Designing a nanobody against a Bacteroidota universal stress protein

The nanobody covers a mixed surface on this universal stress protein: the edge of a beta sheet, the loops beside it, and a helix bearing both hydrophobic and acidic side chains. All structures and outcomes described here are computed predictions, and none comes from an experiment.

Target sequence: MKAPNLVLLTDFSPLSKVAMLYALKMAAPLGANFTILNIVRVDGIPKANLKTRQLEKTISQIAQEEGDNLVAELRAQVKGNYTLTFKPVKARTVSEMVRKYVSNNPTNMVVMGLQGASALKKSAG

Starting nanobody: QVQLQESGGGLVQPGGSLTLSCAASGYISSNYIMGWFRQAPGKENEGVAAINYRGTSTTYADSVKGRFTISRDNAKDTVYLRMNSLKPEDTAIYYCASLPISTSSPGAKDYWGQGTQVTVSS

This is the structural model for those sequences.
Amino acid sequence: MKAPNLVLLTDFSPLSKVAMLYALKMAAPLGANFTILNIVRVDGIPKANLKTRQLEKTISQIAQEEGDNLVAELRAQVKGNYTLTFKPVKARTVSEMVRKYVSNNPTNMVVMGLQGASALKKSAG
Amino acid sequence: QVQLQESGGGLVQPGGSLTLSCAASGYISSNYIMGWFRQAPGKENEGVAAINYRGTSTTYADSVKGRFTISRDNAKDTVYLRMNSLKPEDTAIYYCASLPISTSSPGAKDYWGQGTQVTVSS
């Protein structure tokens, strides 16, 4: 049996964490490969027309650290022989991010619990 | 809605110290970092320091490393900027901000305080 490939979408909200936890509990016993996708903010700060290279680098670094912490938190709650990877992505929209990823990576299911969003359709791998 | 209120600014001599506070009201989650920014007369705004929700990851502008410390107390929903060894070039209006790290949610937006003046002068 091939291990299923699941894409998990996060905006670091409590709703996205609940959705990811359910996906892990469902598919971790199958030895699934999970990839957590996130649109990372790397643009400038609009209020002041401010672009500071230091702050943009800082936000990107913190987002990566939050992703790593999220992986650790989820692995502490769900044991098993599965893979879990965080992948920050530069995209304009969630739809663009998902479309590009799924087109280039075998994906059996996309799971989302973004604030005010619903799960995307399942895609064949 | 998040509202941010800075306090602690004032006049200080070179070499002196100040601590700025930023009290947050409303909901703040791990999708948000807190940061301090400043705008000196005739200059653009610049990032000074940032801290993640957990308080475990911090970063600083090169110009303030070793002199400034950002921290937070989530029980009080407050972020601090302790400024030591102050120089005239640190004179600016200092702003607190709550900034989303992810734009995956359509409702994510930046929140800014009103600013507090810090003046370093003899």
């Amino acid at each position: 049996m091939k291990a299923p490939n699941l894409v998990l979408l996060t905006d670091f909200s409590p709703l996205s964490k609940v959705a990811m936890l359910y996906a892990l509990k469902m598919a971790a016993p199958l030895g699934a490969n999970f990839t957590i996708l996130n649109i990372v903010r790397v643009d400038g700060i609009p209020k002041a027309n401010l672009k500071t290279r230091q702050l943009e680098k800082t936000i990107s670094q913190i987002a990566q650290e939050e992703g790593d912490n999220l992986v650790a938190e989820l692995r502490a709650q769900v044991k098993g022989n599965y893979t879990l990877t965080f992948k920050p992505v530069k995209a304009r929209t969630v739809s663009e991010m998902v479309r590009k990823y799924v087109s280039n990576n075998p994906t059996n299911m996309v799971v989302m619990g973004l604030q005010g969003a619903s799960a995307l359709k399942k895609s064949a791998g | 809605q998040v509202q941010l209120q800075e306090s602690g600014g004032g006049l200080v001599q070179p070499g002196g110290s100040l601590t700025l506070s930023c009290a947050a009201s409303g909901y703040i989650s791990s999708n948000y970092i807190m940061g301090w920014f400043r705008q000196a007369p005739g200059k653009e705004n610049e990032g000074v320091a940032a801290i993640n929700y957990r308080g475990t990851s911090t970063t600083y502008a090169d110009s303030v490393k070793g002199r400034f410390t950002i921290s937070r107390d989530n029980a009080k929903d407050t972020v601090y900027l302790r400024m030591n060894s102050l120089k005239p070039e640190d004179t600016a209006i200092y702003y607190c901000a709550s900034l989303p790290i992810s734009t995956s949610s359509p409702g994510a937006k930046d929140y800014w305080g009103q600013g507090t003046q810090v003046t370093v002068s003899s």

Numbering is sequential along each chain and follows no antibody scheme. Target residues are labelled as such; all others belong to the nanobody. Each variant is compared with the parent sequence, the best design so far, and its replacements are carried forward only where stated.

1. N31->H/I101->G changes a CDR1 residue that grazes target D11 and F12, and a CDR3 residue nestled against target F12, A63 and E66. The pair is computed to be strongly unfavorable. No reliable pose emerges, but glycine plausibly removes hydrophobic contact and loosens the loop.

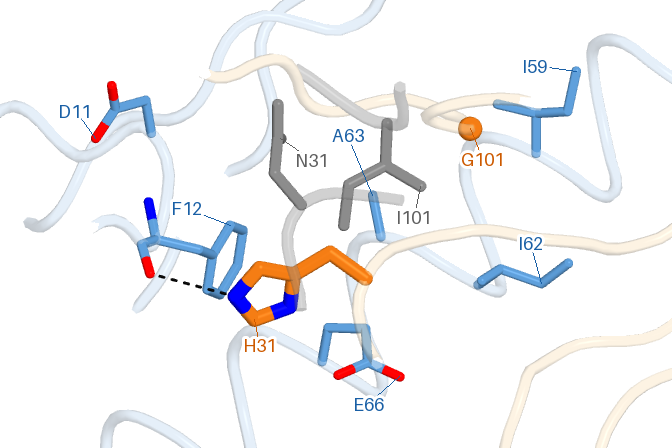
I101->G/N31->H near target D11, F12, A63 and E66, with old side chains gray, new ones orange and target residues blue. Only one of the repeated predictions is pictured each time, with dashes for its possible hydrogen bonds; the text follows the consensus of the predictions, so the two can differ.

2. In N31->T/R54->D/I101->L/S102->D, the same two positions change along with R54, salt-bridged to target E66, and S102, hydrogen-bonded to target N38 and I39. The result is computed to be strongly unfavorable, and the nanobody cannot be placed confidently. Target D11 and E66 may repel the new aspartates.

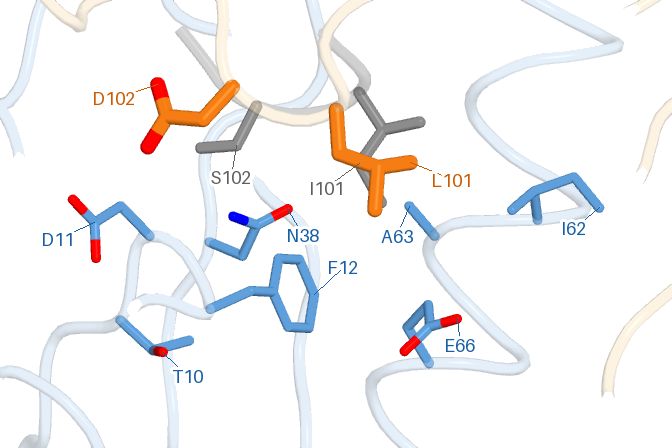
I101->L/S102->D beside target D11, F12, N38 and E66.

3. T103->Y/S104->N alters CDR3 at the sheet edge. T103 pairs backbone to backbone with target I39 and touches target R41, while S104 hydrogen-bonds to the backbone of target T10 and I39. This variant is computed to be favorable and becomes the parent sequence. In a shifted pose, those bonds persist, Y103 adds packing against target I39, and N104 reaches target V94, L114 and the L37 backbone. Either replacement could be improving the fit.

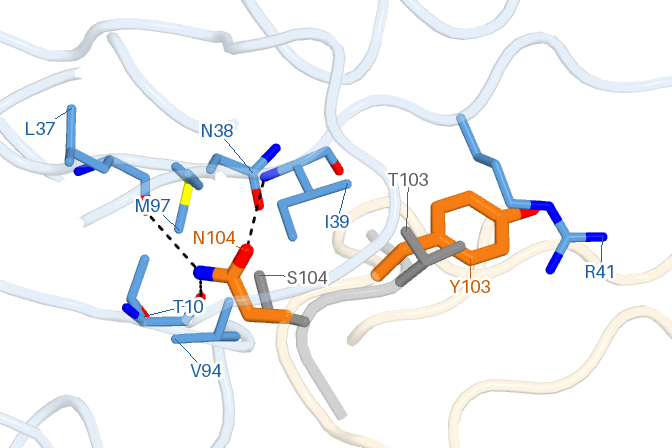
T103->Y/S104->N among target T10, L37, I39, R41 and V94.

4. R54->E/Y103->L replaces an arginine that now only brushes target E66, and the tyrosine lying on target I39 and R41. It is computed to be unfavorable. L103 keeps the packing but loses the backbone bond, and E54 brings negative charge close to target E66. Both effects may contribute.

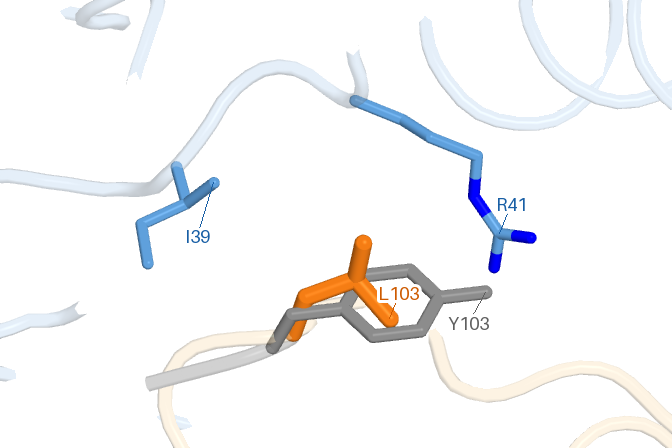
Y103->L beside target I39 and R41.

5. I33->V/T59->N/Y103->Q/A108->G involves that tyrosine, I33 against target I59 and I62, T59 against target Q61 and I62, and A108, which has no steady partner. The combination is computed to be unfavorable. The nanobody shifts and N59 bonds to target Q61, but V33 loses target I59, while Q103 loses target R41 and the backbone pairing. These losses probably outweigh the gains.

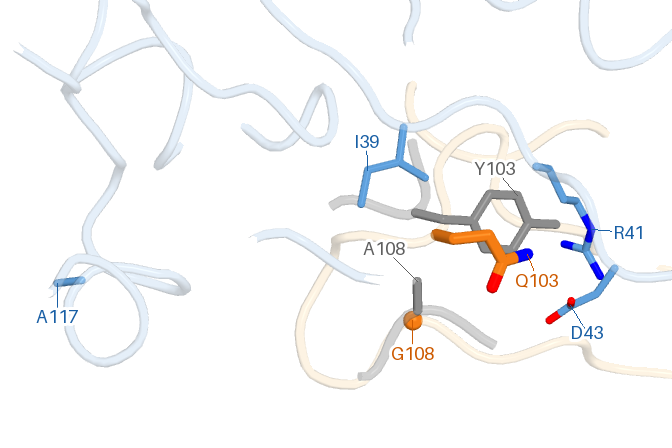
Y103->Q/A108->G with target I39, R41, D43 and A117.

6. Y27->E/N104->S changes a tyrosine without lasting contacts and the asparagine bonded to target T10, L37 and I39. The effect is computed to be about neutral. E27 stays unengaged, and S104 retains the bonds to target T10 and I39. Serine thus seems adequate here, suggesting that Y103 supplies much of the gain in variant 3.

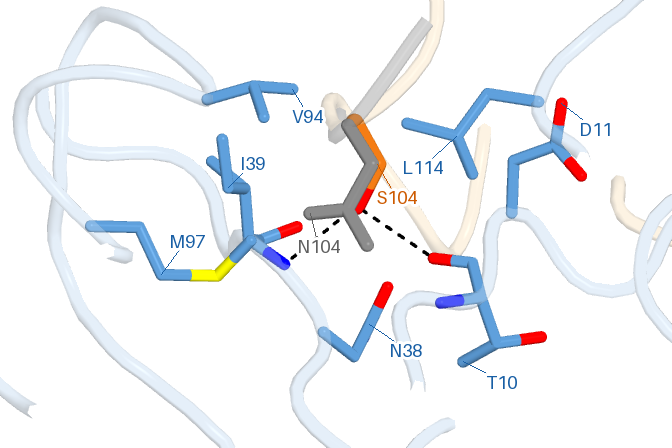
N104->S among target T10, D11, I39 and L114.

7. N52->Y/T59->R/N104->L/G107->F affects the N52 hydrogen bond to target E66, the helix packing of T59, the sheet bonds of N104 and an unengaged glycine. Together they are computed to be unfavorable. The pose moves, and although R59 forms a salt bridge with target E65, Y52 and L104 offer only packing. Losing their hydrogen bonds is a likely cost.

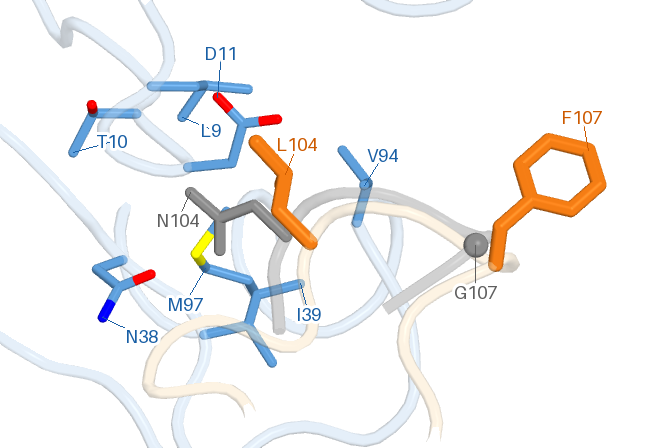
N104->L/G107->F with target L9, T10, D11, I39 and V94.

8. S29->T/D110->N replaces a serine with no stable contact and an aspartate salt-bridged to target R41. This is computed to be roughly neutral. T29 meets target L120, while N110 only skims target D43. The salt bridge may be dispensable, or new contacts may offset its loss.

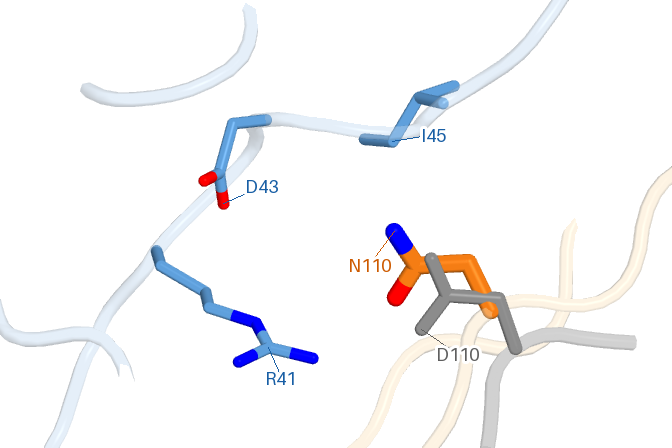
D110->N near target R41, D43 and I45.

9. L99->M/I101->Y changes the leucine resting on target I59 and the isoleucine against target F12 and E66. The pair is computed to be strongly unfavorable, with no trustworthy pose. Tyrosine may be too bulky at 101. Alongside the glycine and leucine variants, this hints at a shape-selective site, although none isolates it.

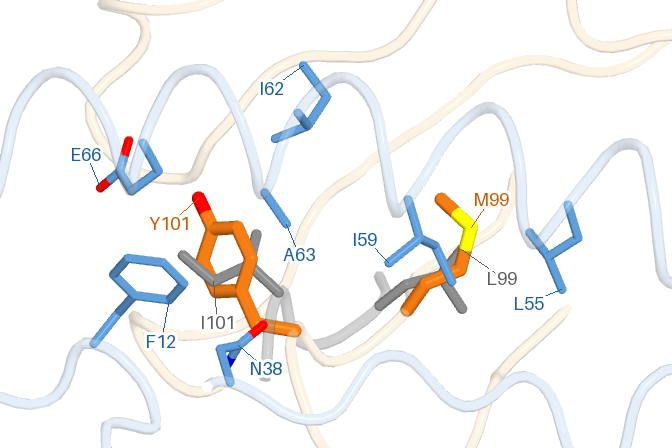
L99->M/I101->Y beside target F12, I59, A63 and E66.

10. Y27->F/I33->V/N104->Q/S105->N covers the unengaged Y27, I33 on the target helix, N104 at the sheet, and S105, which bonds to target D11 and Q115. The set is computed to be strongly unfavorable. As the pose shifts, V33 loses target I59, Q104 loses target L37, and N105 keeps neither hydrogen bond. Longer side chains may fit poorly in this stretch of CDR3.

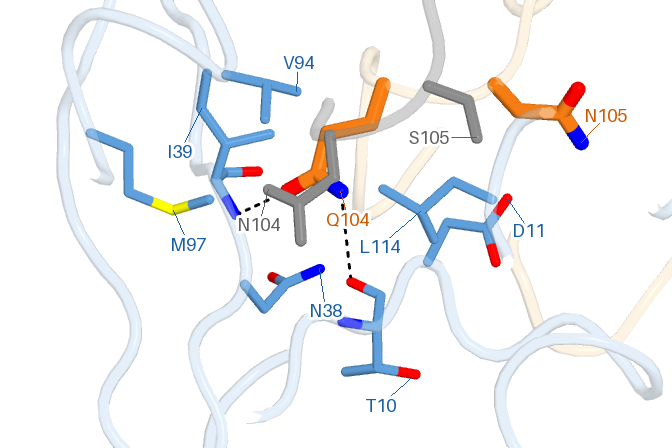
N104->Q/S105->N among target T10, D11, I39 and V94.

11. G26->A/Y32->R/S57->T/Y103->H changes two CDR1 residues lacking steady contacts, a serine bonded to target E65, and the tyrosine on target I39 and R41. It is computed to be unfavorable. T57 keeps its bond in an altered pose, while H103 packs without the backbone pairing. Leucine and glutamine show the same loss, so tyrosine may help position the backbone.

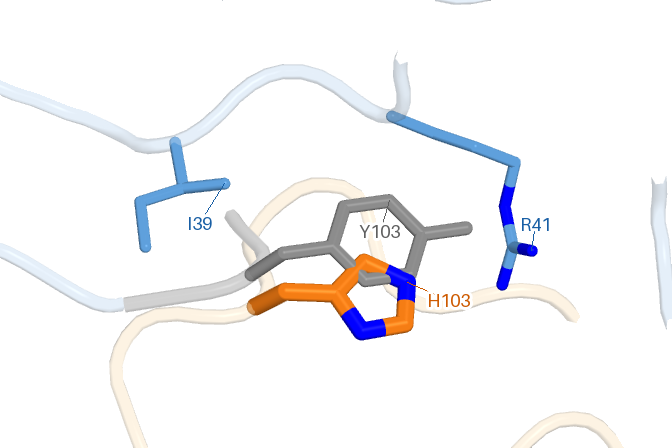
Y103->H beside target I39 and R41.

12. I101->V/Y103->T/N104->S/G107->D trims the isoleucine on target F12 and E66, reverts both sheet-edge residues and replaces the unengaged glycine. This too is computed to be unfavorable. In the shifted complex, V101 touches target F12 and A63, and T103 hardly reaches target I39. Since variant 6 tolerates S104, the cost probably lies among the other replacements.

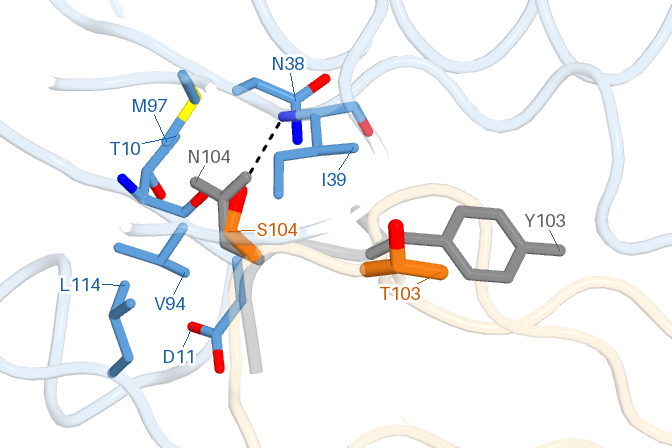
Y103->T/N104->S with target T10, D11, N38 and I39.

13. I51->W/R54->P replaces CDR2 residues that lightly touch target I62 and E66, respectively. The variant is computed to be unfavorable. Both new residues remain just as peripheral, so the contacts do not explain the result.

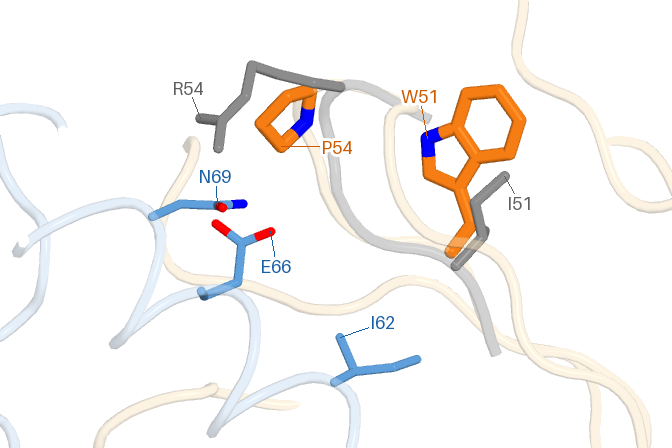
I51->W/R54->P near target I62, E66 and N69.

14. Y27->S/N31->D/T59->S/L99->I changes the unengaged Y27, N31 bonded to the target D11 backbone, T59 on target Q61 and I62, and L99 on target I59. The combination is computed to be favorable and becomes the parent sequence. S27 pairs with the backbone of target K121, S59 hydrogen-bonds to target T58 and Q61, and I99 adds target V42, although D31 loses its bond. The broader interface probably helps, but no single replacement can be credited.

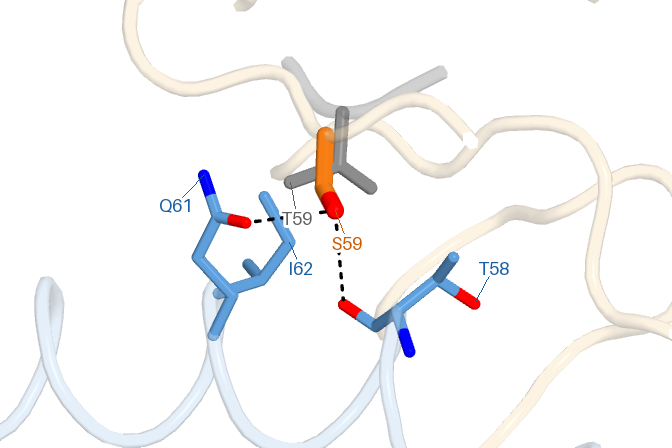
T59->S beside target T58, Q61 and I62.

15. S29->W/Y32->L alters two residues that now contact target S118 and A119, the serine through hydrogen bonds and the tyrosine through packing. It is computed to be unfavorable. Neither new residue holds a steady contact, suggesting that engaging the target's C-terminal tail is useful.

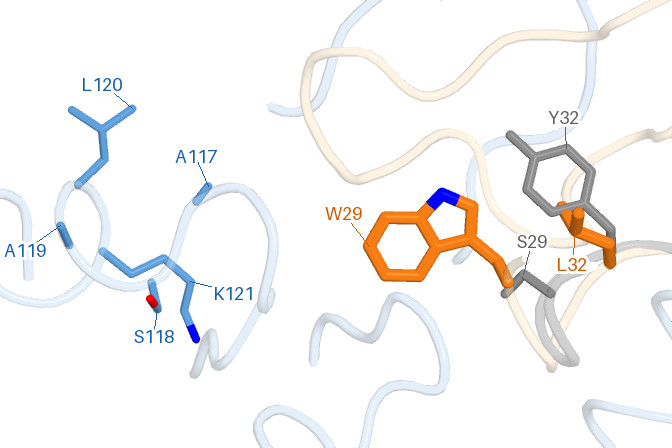
S29->W/Y32->L along target A117 to K121.

16. S27->Y/Y53->W/S102->G/Y103->H replaces two partners of target K121, the serine bonded to target T10 and N38, and the tyrosine on target I39, R41 and now D43. The outcome is computed to be strongly unfavorable, leaving no dependable pose. Disturbing the tail and sheet contacts together may be responsible.

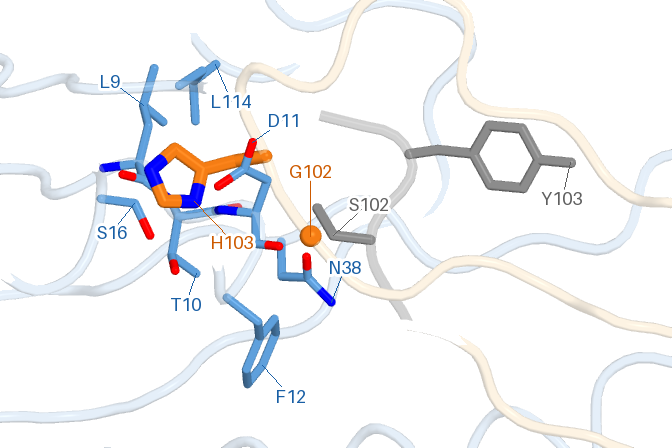
S102->G/Y103->H drawn on the parent's pose, with target T10, D11, F12 and N38.

17. P106->T/D110->F changes a proline paired with the target A117 backbone and an aspartate now bonded to the backbone of target D43 and G44. The pair is computed to be strongly unfavorable, and the nanobody's placement becomes uncertain. Phenylalanine's side chain cannot make those bonds, and losing proline may relax CDR3.

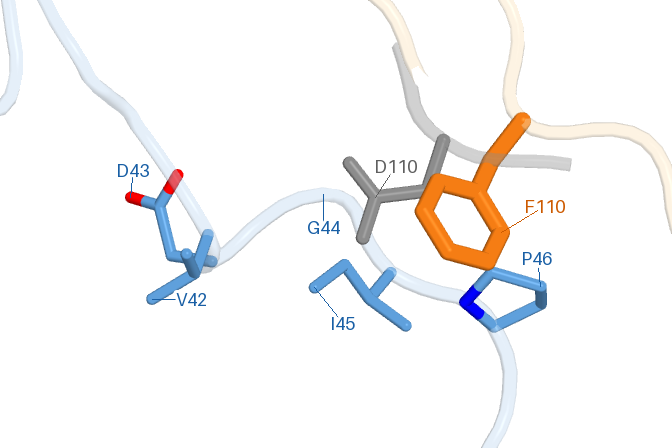
D110->F near target V42, D43, G44 and I45.

The best design is variant 14, which carries Y27->S/N31->D/T59->S/L99->I/T103->Y/S104->N. It is computed to be far more favorable than the start, with a moderately confident predicted interface.

Final nanobody: QVQLQESGGGLVQPGGSLTLSCAASGSISSDYIMGWFRQAPGKENEGVAAINYRGTSTSYADSVKGRFTISRDNAKDTVYLRMNSLKPEDTAIYYCASIPISYNSPGAKDYWGQGTQVTVSS

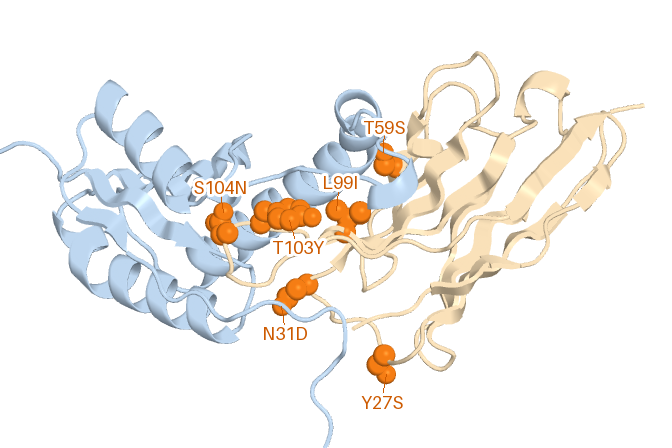
The final complex, with the target pale blue, the nanobody pale orange and side chains that differ from the start as orange spheres.

The predictions favor a CDR3 that hydrogen-bonds along the target's sheet edge: isoleucine at 101 against target F12, serines at 102 and 105, tyrosine at 103 over target I39 and R41, and a small polar asparagine or serine at 104. On the target helix, they favor hydrophobic I33 and I99 flanked by hydrogen-bonding N52, S57 and S59. S27, S29, Y32, Y53 and P106 hold the target's tail, while 110 appears best kept polar.

Because every variant combines replacements, these preferences are inferences. The predictions argue against reshaping I101, replacing Y103, placing longer or hydrophobic side chains at 104, enlarging S105, and adding acidic residues at 54 or 102 near target E66 and D11.